Mutations in a minibinder designed against a rosid glutathione peroxidase

The target is a glutathione peroxidase from rosids.

Target sequence: MGASESVPQKSIHEFTVKDYKNQDVDLSMYKGKALLVVNVASKCGLTDSNYTQLTDIYNKYKDQGLEILAFPCNQFLSQEPGTSQDAQEFACTRYKAEYPIFQKVHVNGPKTEPVYKFLKTNKSGFLGNRIKWNFTKFLVDKDGHVLARYGPSTTPLAIEADIKKALGVDM

Starting binder sequence: DEEEIKANLDLIVFLIKAIIDFLKQLKEVIEKYKNSNSERERLVLLLTIQHMIIQLEDAFETVVEVLMEIEELEKELEEER

Predicted starting complex, target first:
Amino acid sequence: MGASESVPQKSIHEFTVKDYKNQDVDLSMYKGKALLVVNVASKCGLTDSNYTQLTDIYNKYKDQGLEILAFPCNQFLSQEPGTSQDAQEFACTRYKAEYPIFQKVHVNGPKTEPVYKFLKTNKSGFLGNRIKWNFTKFLVDKDGHVLARYGPSTTPLAIEADIKKALGVDM
Amino acid sequence: DEEEIKANLDLIVFLIKAIIDFLKQLKEVIEKYKNSNSERERLVLLLTIQHMIIQLEDAFETVVEVLMEIEELEKELEEER
């Protein structure tokens, strides 16, 4: 019986974030979708490859229920110095990002965005839960549970097999 | 495995290059401070320098973490032989 399970289930759908226009977005709107959550930056050596491949993966799987949630972050050598609007414009115009680009956030330290505290505690890295660099990725299933965490050197293309599994497209 | 060690070594080189570029930027901010005659501008530049130093500390923490990951991978590889 489910009554003996007293620990509440943790889900990304419990969080509200700000979009690039400072408007609330309740993440429960993404129920039923697999999510790739990525902290992004426009002035990083990894920017071109990551945004190109994120857009390619999004376009390939968006109609099968993939969404990408991109959060600009300036904490890694100030490589996202502009406004949230600047980050959205950069991604949209340079890389044709049609997936949401949210408000700039902190991913480490005392001002860490609540959704990132959730992501980090559910999938830690090698030496703890600290986000190591720009373009750290989290894969989240259709029920909002964190499936995996990928470091900055793991390309979006390298995640494709796990995305397909989370979507159930090979089943 | 050996591919993971190589990818992490490539990441170390990438991070060091980014740190070198950032140190060049820090040098420019320090030069701007040296040449400034504005009390307000000097205060802003000092705060900028402080923030840049904090970001360098964070970047080096990442380098240390990746090096420790390489060390663990090397130990796992040696144990498999």

All structures are computed, as is every judgment of whether a mutation strengthens, weakens or maintains binding; none is measured.

The first mutant changes binder Gln25 to Lys and Glu69 to Leu, and is predicted to bind better. Position 25, in helix 1, makes no steady target contact with either side chain. Position 69, in helix 2, lies against target Phe126 before and after, and nonpolar leucine probably suits that ring better than a carboxylate does. Elsewhere, binder Met68 gains contact with Phe126, and binder Asn8 and Leu11 engage target Ser153, while Gln55 and Asp58 lose some contact. This mutant becomes the running best.

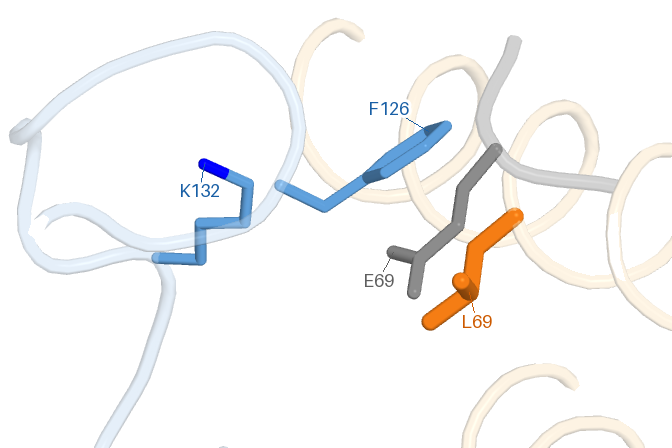
Binder Glu69 to Leu beside target Phe126 and Lys132, with the old side chain in gray, the new one in orange and target residues in blue. Throughout, dashed lines are the polar contacts of just the one model drawn; the discussion ignores those that don't recur across predictions.

Changing Asp58 to Ser and Leu69 to Ile is predicted to be strongly deleterious. In helix 2, the salt bridge from Asp58 to target Arg130 gives way to a hydrogen bond. Ile69 still meets target Phe126, but its branch near the backbone may fit the ring or the helix less well. Either mutation could be responsible, and neither is kept.

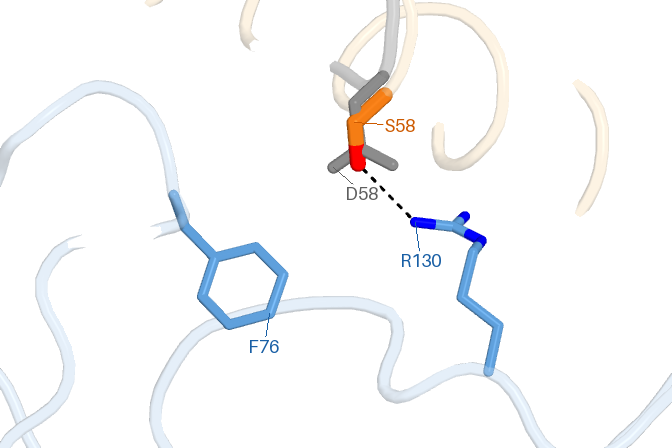
Binder Asp58 to Ser, with target Phe76 and Arg130.

With Ala18 to Val and Leu69 to Ser, the modelled interface deteriorates sharply. Val18, in helix 1, presses on target Leu77, which alanine only grazes. The small, polar Ser69 hardly reaches target Phe126, and binder Leu11 loses contact with target Pro152. Reduced nonpolar contact is a plausible cause, although valine may also crowd its site.

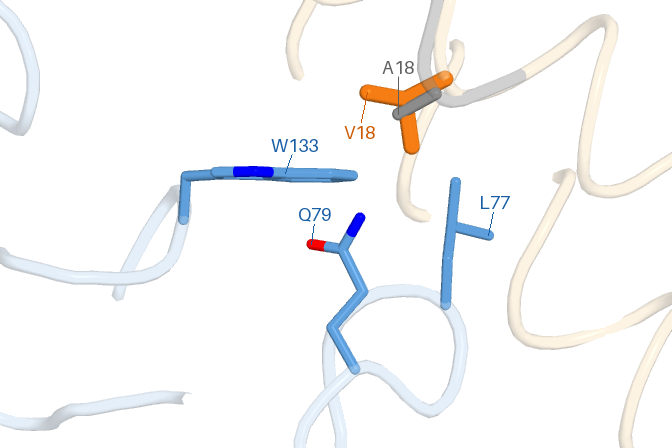
Binder Ala18 to Val, with target Leu77, Gln79 and Trp133.

The mutant carrying Leu11 to Gln and Leu69 to Gly is far inferior by the score. It yields no reliable bound structure, so its contacts cannot be read. In the running best, Leu11 of helix 1 rests on target Pro152 and Ser153, and Leu69 on target Phe126. The mutations remove nonpolar side chains from both patches, and glycine may also loosen helix 2.

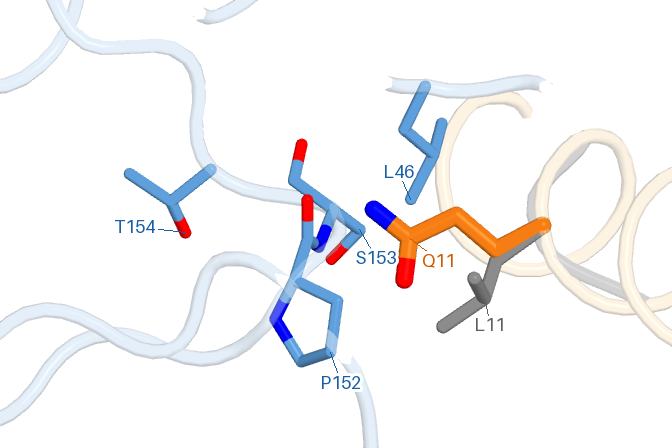
Binder Leu11 to Gln, laid onto the earlier design's pose, with target Leu46, Pro152, Ser153 and Thr154.

Lys24 to Arg together with Met68 to Ile is predicted to be neutral. Position 24, in helix 1, has no steady target contact in either form. In helix 2, Ile68 covers target Phe126 and Leu127 as methionine does, suggesting that this patch accepts different nonpolar shapes. The running best is unchanged.

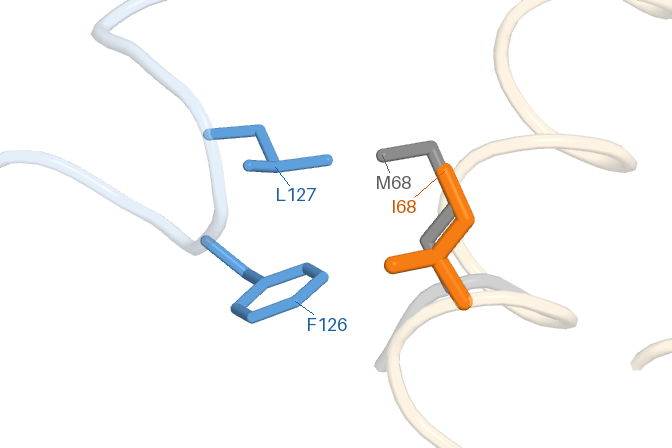
Binder Met68 to Ile, with target Phe126 and Leu127.

Replacing Leu11 with Ile and Phe22 with Leu is predicted to diminish binding greatly. Both mutations preserve nonpolar character in helix 1, yet the complex cannot be modelled with confidence. Leucine's shape may matter against target Pro152 and Ser153, or the large ring of Phe22 may be needed to reach target Leu77. The pair is not carried forward.

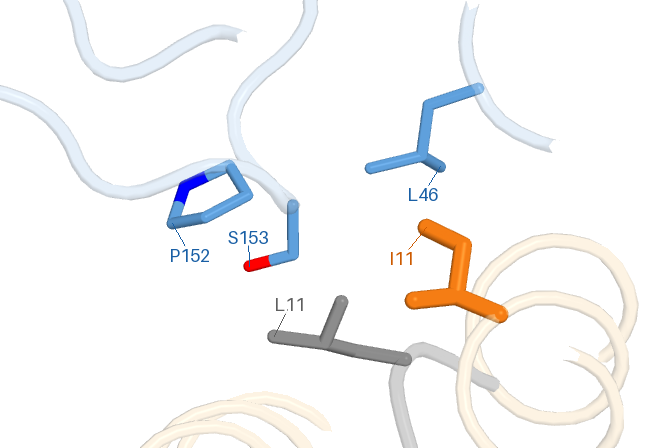
Binder Leu11 to Ile, with target Leu46, Pro152 and Ser153.

A mutant with Leu56 to Gly and Thr62 to Ile, both in helix 2, is predicted to bind much worse. Again no dependable pose emerges. Thr62 hydrogen bonds to target Arg130 and the backbone of target Lys132, and isoleucine lacks a hydroxyl for such bonds. Leu56 only brushes target Leu77, so any cost of glycine there more likely comes from weakening the binder's fold.

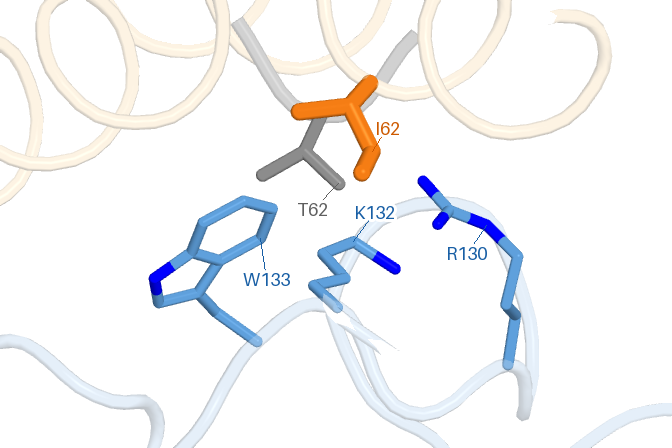
Binder Thr62 to Ile, laid onto the earlier design's pose, with target Arg130, Lys132 and Trp133.

For Leu15 to Arg combined with Ala59 to Ser, the predicted effect is severely deleterious. Arg15, in helix 1, retains leucine's contact with target Trp133 but brings a positive charge near target Lys132. Ser59, in helix 2, keeps alanine's contact with target Leu77 and loses that with Trp133. Poorer nonpolar coverage around the tryptophan may explain the decline.

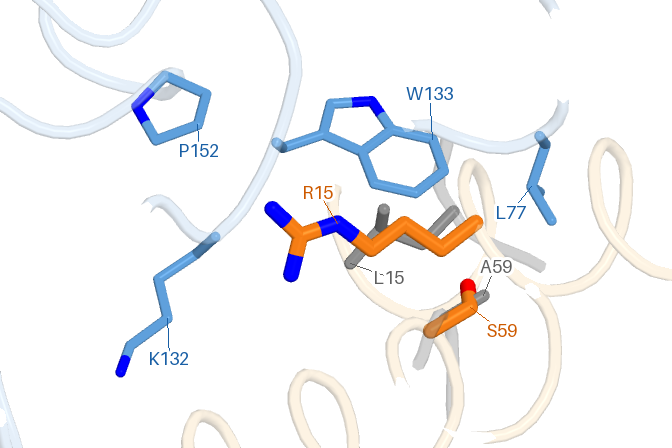
Binder Leu15 to Arg and Ala59 to Ser, with target Leu77, Lys132, Trp133 and Pro152.

Leu15 to Met with Asp58 to Glu leaves predicted binding about the same, and the running best stands. Methionine, flexible and nonpolar, takes over the contact with target Trp133. Glu58 scarcely touches target Arg130, and binder Glu61 also loses its packing and salt bridge with that arginine. These salt bridges thus appear dispensable here, which casts some suspicion on Ile69 in the earlier mutant containing Ser58.

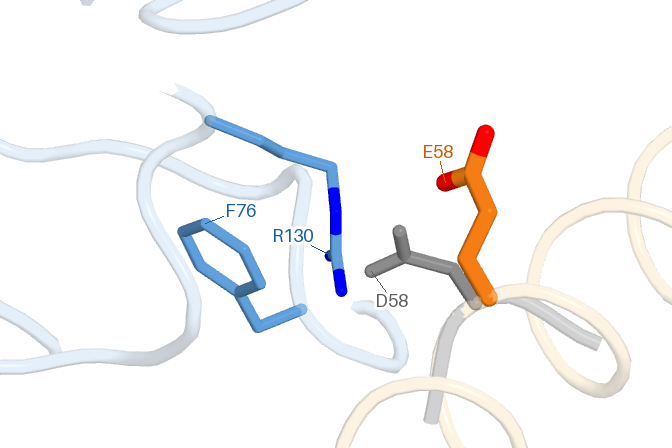
Binder Asp58 to Glu, with target Phe76 and Arg130.

When Glu61 is changed to Asn and Leu69 to Thr, the design is predicted to bind far worse. Asn61, in helix 2, gives up the salt bridge and most of the contact with target Arg130, while Thr69 makes only marginal contact with target Phe126. Since the previous mutant tolerates losing the Glu61 contacts, the short side chain at position 69 is the likelier cause.

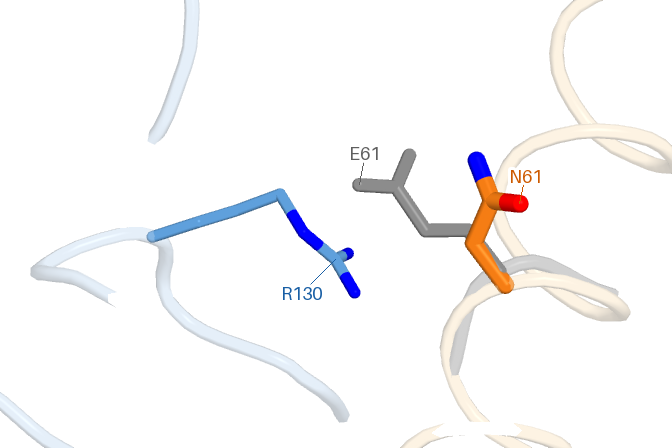
Binder Glu61 to Asn, with target Arg130.

Pairing Ala18 to Val with Leu56 to Phe makes the modelled interface deteriorate markedly. Val18 again packs against target Leu77, while Phe56 remains as peripheral to that residue as leucine is. The contacts do not explain the loss, though the added bulk could strain the binder's own packing. Both mutations are dropped.

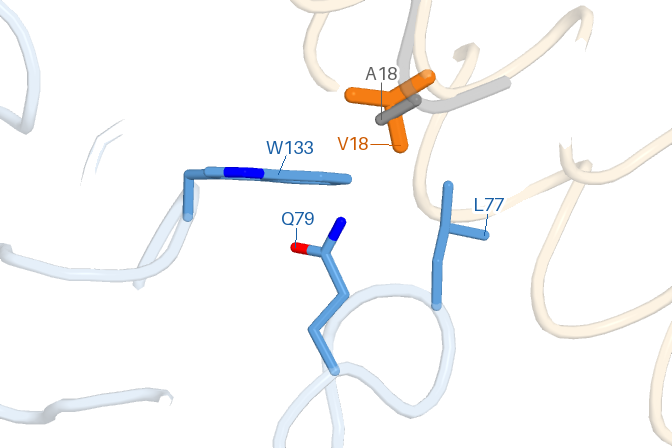
Binder Ala18 to Val, with target Leu77, Gln79 and Trp133.

The combination of Phe14 to Met and Ala59 to Glu is predicted to be neutral. In helix 1, Met14 keeps the ring's contacts with target Gly45 and Leu46 and also reaches target Cys44 and Trp133. Glu59 lies against target Leu77 and Trp133 as alanine does, so position 59 is not restricted to small or nonpolar residues. Binder Ala18 gains contact with Trp133, while Asp58 and Glu61 lose their salt bridges to target Arg130. Gains and losses may cancel, and the running best is retained.

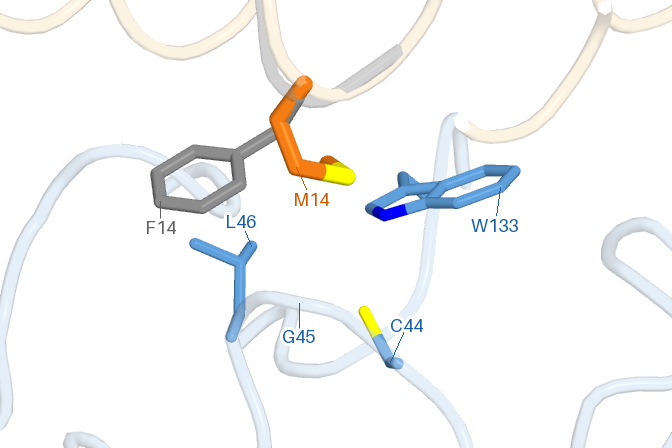
Binder Phe14 to Met, with target Cys44, Gly45, Leu46 and Trp133.

Mutating Asp10 to Asn and Glu61 to Arg is predicted to boost binding. Position 10, in helix 1, has no steady target contact before or after. Arg61 still packs against target Arg130 but trades a salt bridge for the proximity of a like charge, so the contacts do not readily explain the gain. Arginines can stack, and nearby binder Asp58 and Glu65 may offset the repulsion, but the contribution of Asn10 cannot be separated. Both mutations enter the running best.

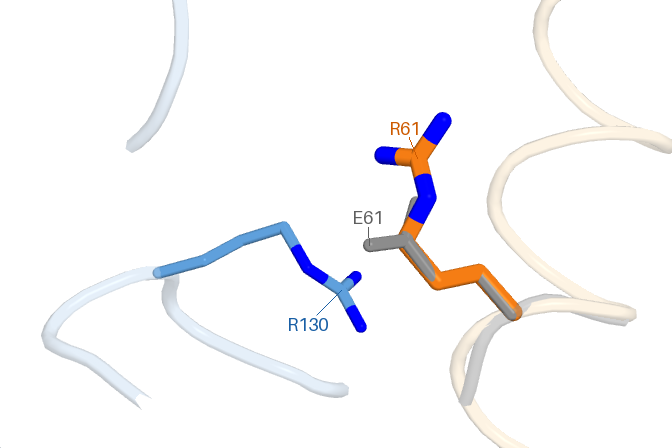
Binder Glu61 to Arg, with target Arg130.

With Leu15 to Phe and Glu65 to Lys, the mutant is greatly inferior by the score. Phe15 maintains contact with target Trp133. In helix 2, Lys65 still lies against target Lys132 and gains a hydrogen bond to the backbone of target Leu127, but it forfeits glutamate's salt bridges to target Arg130 and Lys132. Binder Asn8, Arg61 and Met68 also lose contacts. Charge reversal beside these basic residues is a likely cause, although the bulk of Phe15 may contribute.

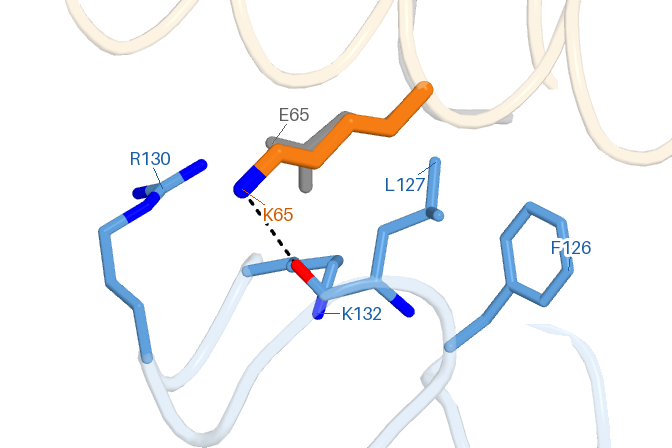
Binder Glu65 to Lys, with target Phe126, Leu127, Arg130 and Lys132.

Leu15 to Ser alongside Ala18 to Val is predicted to be deleterious. Serine is too short to make much contact with target Trp133. Binder Leu11 now reaches that tryptophan, and Val18 packs against target Leu77 and Gln79, but these additions apparently do not compensate. Every mutant containing Val18 fares worse than its running best, although each carries another mutation as well.

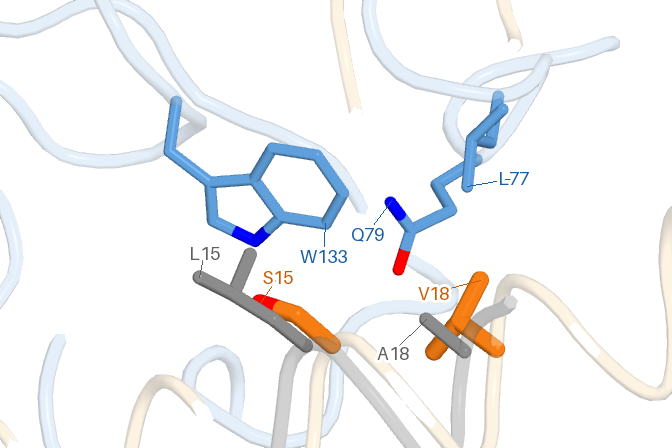
Binder Ala18 to Val and Leu15 to Ser, with target Leu77, Gln79 and Trp133.

Changing Leu9 to Lys and Phe14 to Ile is predicted to be beneficial. Position 9, in helix 1, makes no steady target contact with either residue, and Ile14 preserves the contacts with target Gly45 and Leu46. The contacts therefore do not reveal the source of the gain. Isoleucine may fit this patch more snugly, or lysine may suit a position away from the interface. This mutant becomes the running best.

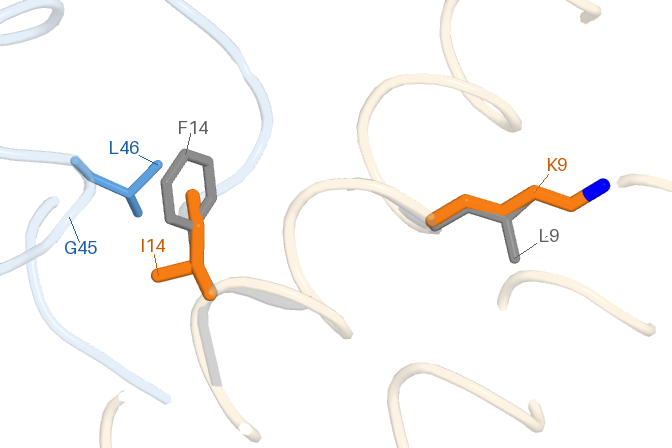
Binder Phe14 to Ile and Leu9 to Lys, with target Gly45 and Leu46.

That mutant is the best overall, with a confidently modelled interface, and is predicted to bind far better than the starting design. It carries Leu9 to Lys, Asp10 to Asn, Phe14 to Ile, Gln25 to Lys, Glu61 to Arg and Glu69 to Leu.

Final binder sequence: DEEEIKANKNLIVILIKAIIDFLKKLKEVIEKYKNSNSERERLVLLLTIQHMIIQLEDAFRTVVEVLMLIEELEKELEEER

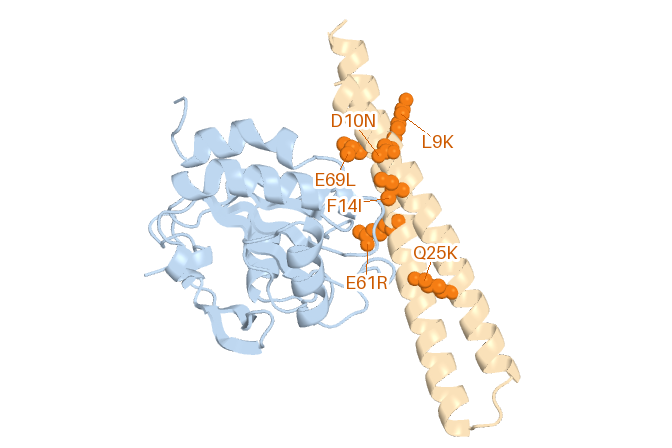
The whole final complex, with the target in pale blue, the binder in pale orange and the side chains that differ from the start as orange spheres.

The predictions favor a binder that lays nonpolar side chains from both helices over a largely loop-formed target surface, though paired mutations make each preference an inference. On helix 1, they favor Leu11 against target Pro152 and Ser153, leucine or methionine at 15 and alanine at 18 against target Trp133, and Phe22 against target Leu77. Position 14 accepts several nonpolar residues over target Gly45 and Leu46, with isoleucine in the best design. On helix 2, Ala59 meets target Leu77 and Trp133, methionine or isoleucine at 68 covers target Phe126 and Leu127, and leucine is preferred at 69 against Phe126.

Among polar contacts, the predictions favor the hydroxyl of Thr62 and the negative charge of Glu65 facing target Arg130 and Lys132. The best design also retains hydrogen bonds from Asn8 to target Ser153 and from Gln55 to target Leu77 and Ser78, although neither position is varied. Salt bridges from positions 58 and 61 appear less important, and arginine is accepted at 61. The predictions argue against shortening or replacing Leu69, substituting Leu11, introducing valine at 18, placing arginine or serine at 15, putting glycine in helix 2, removing the hydroxyl at 62 and reversing the charge at 65.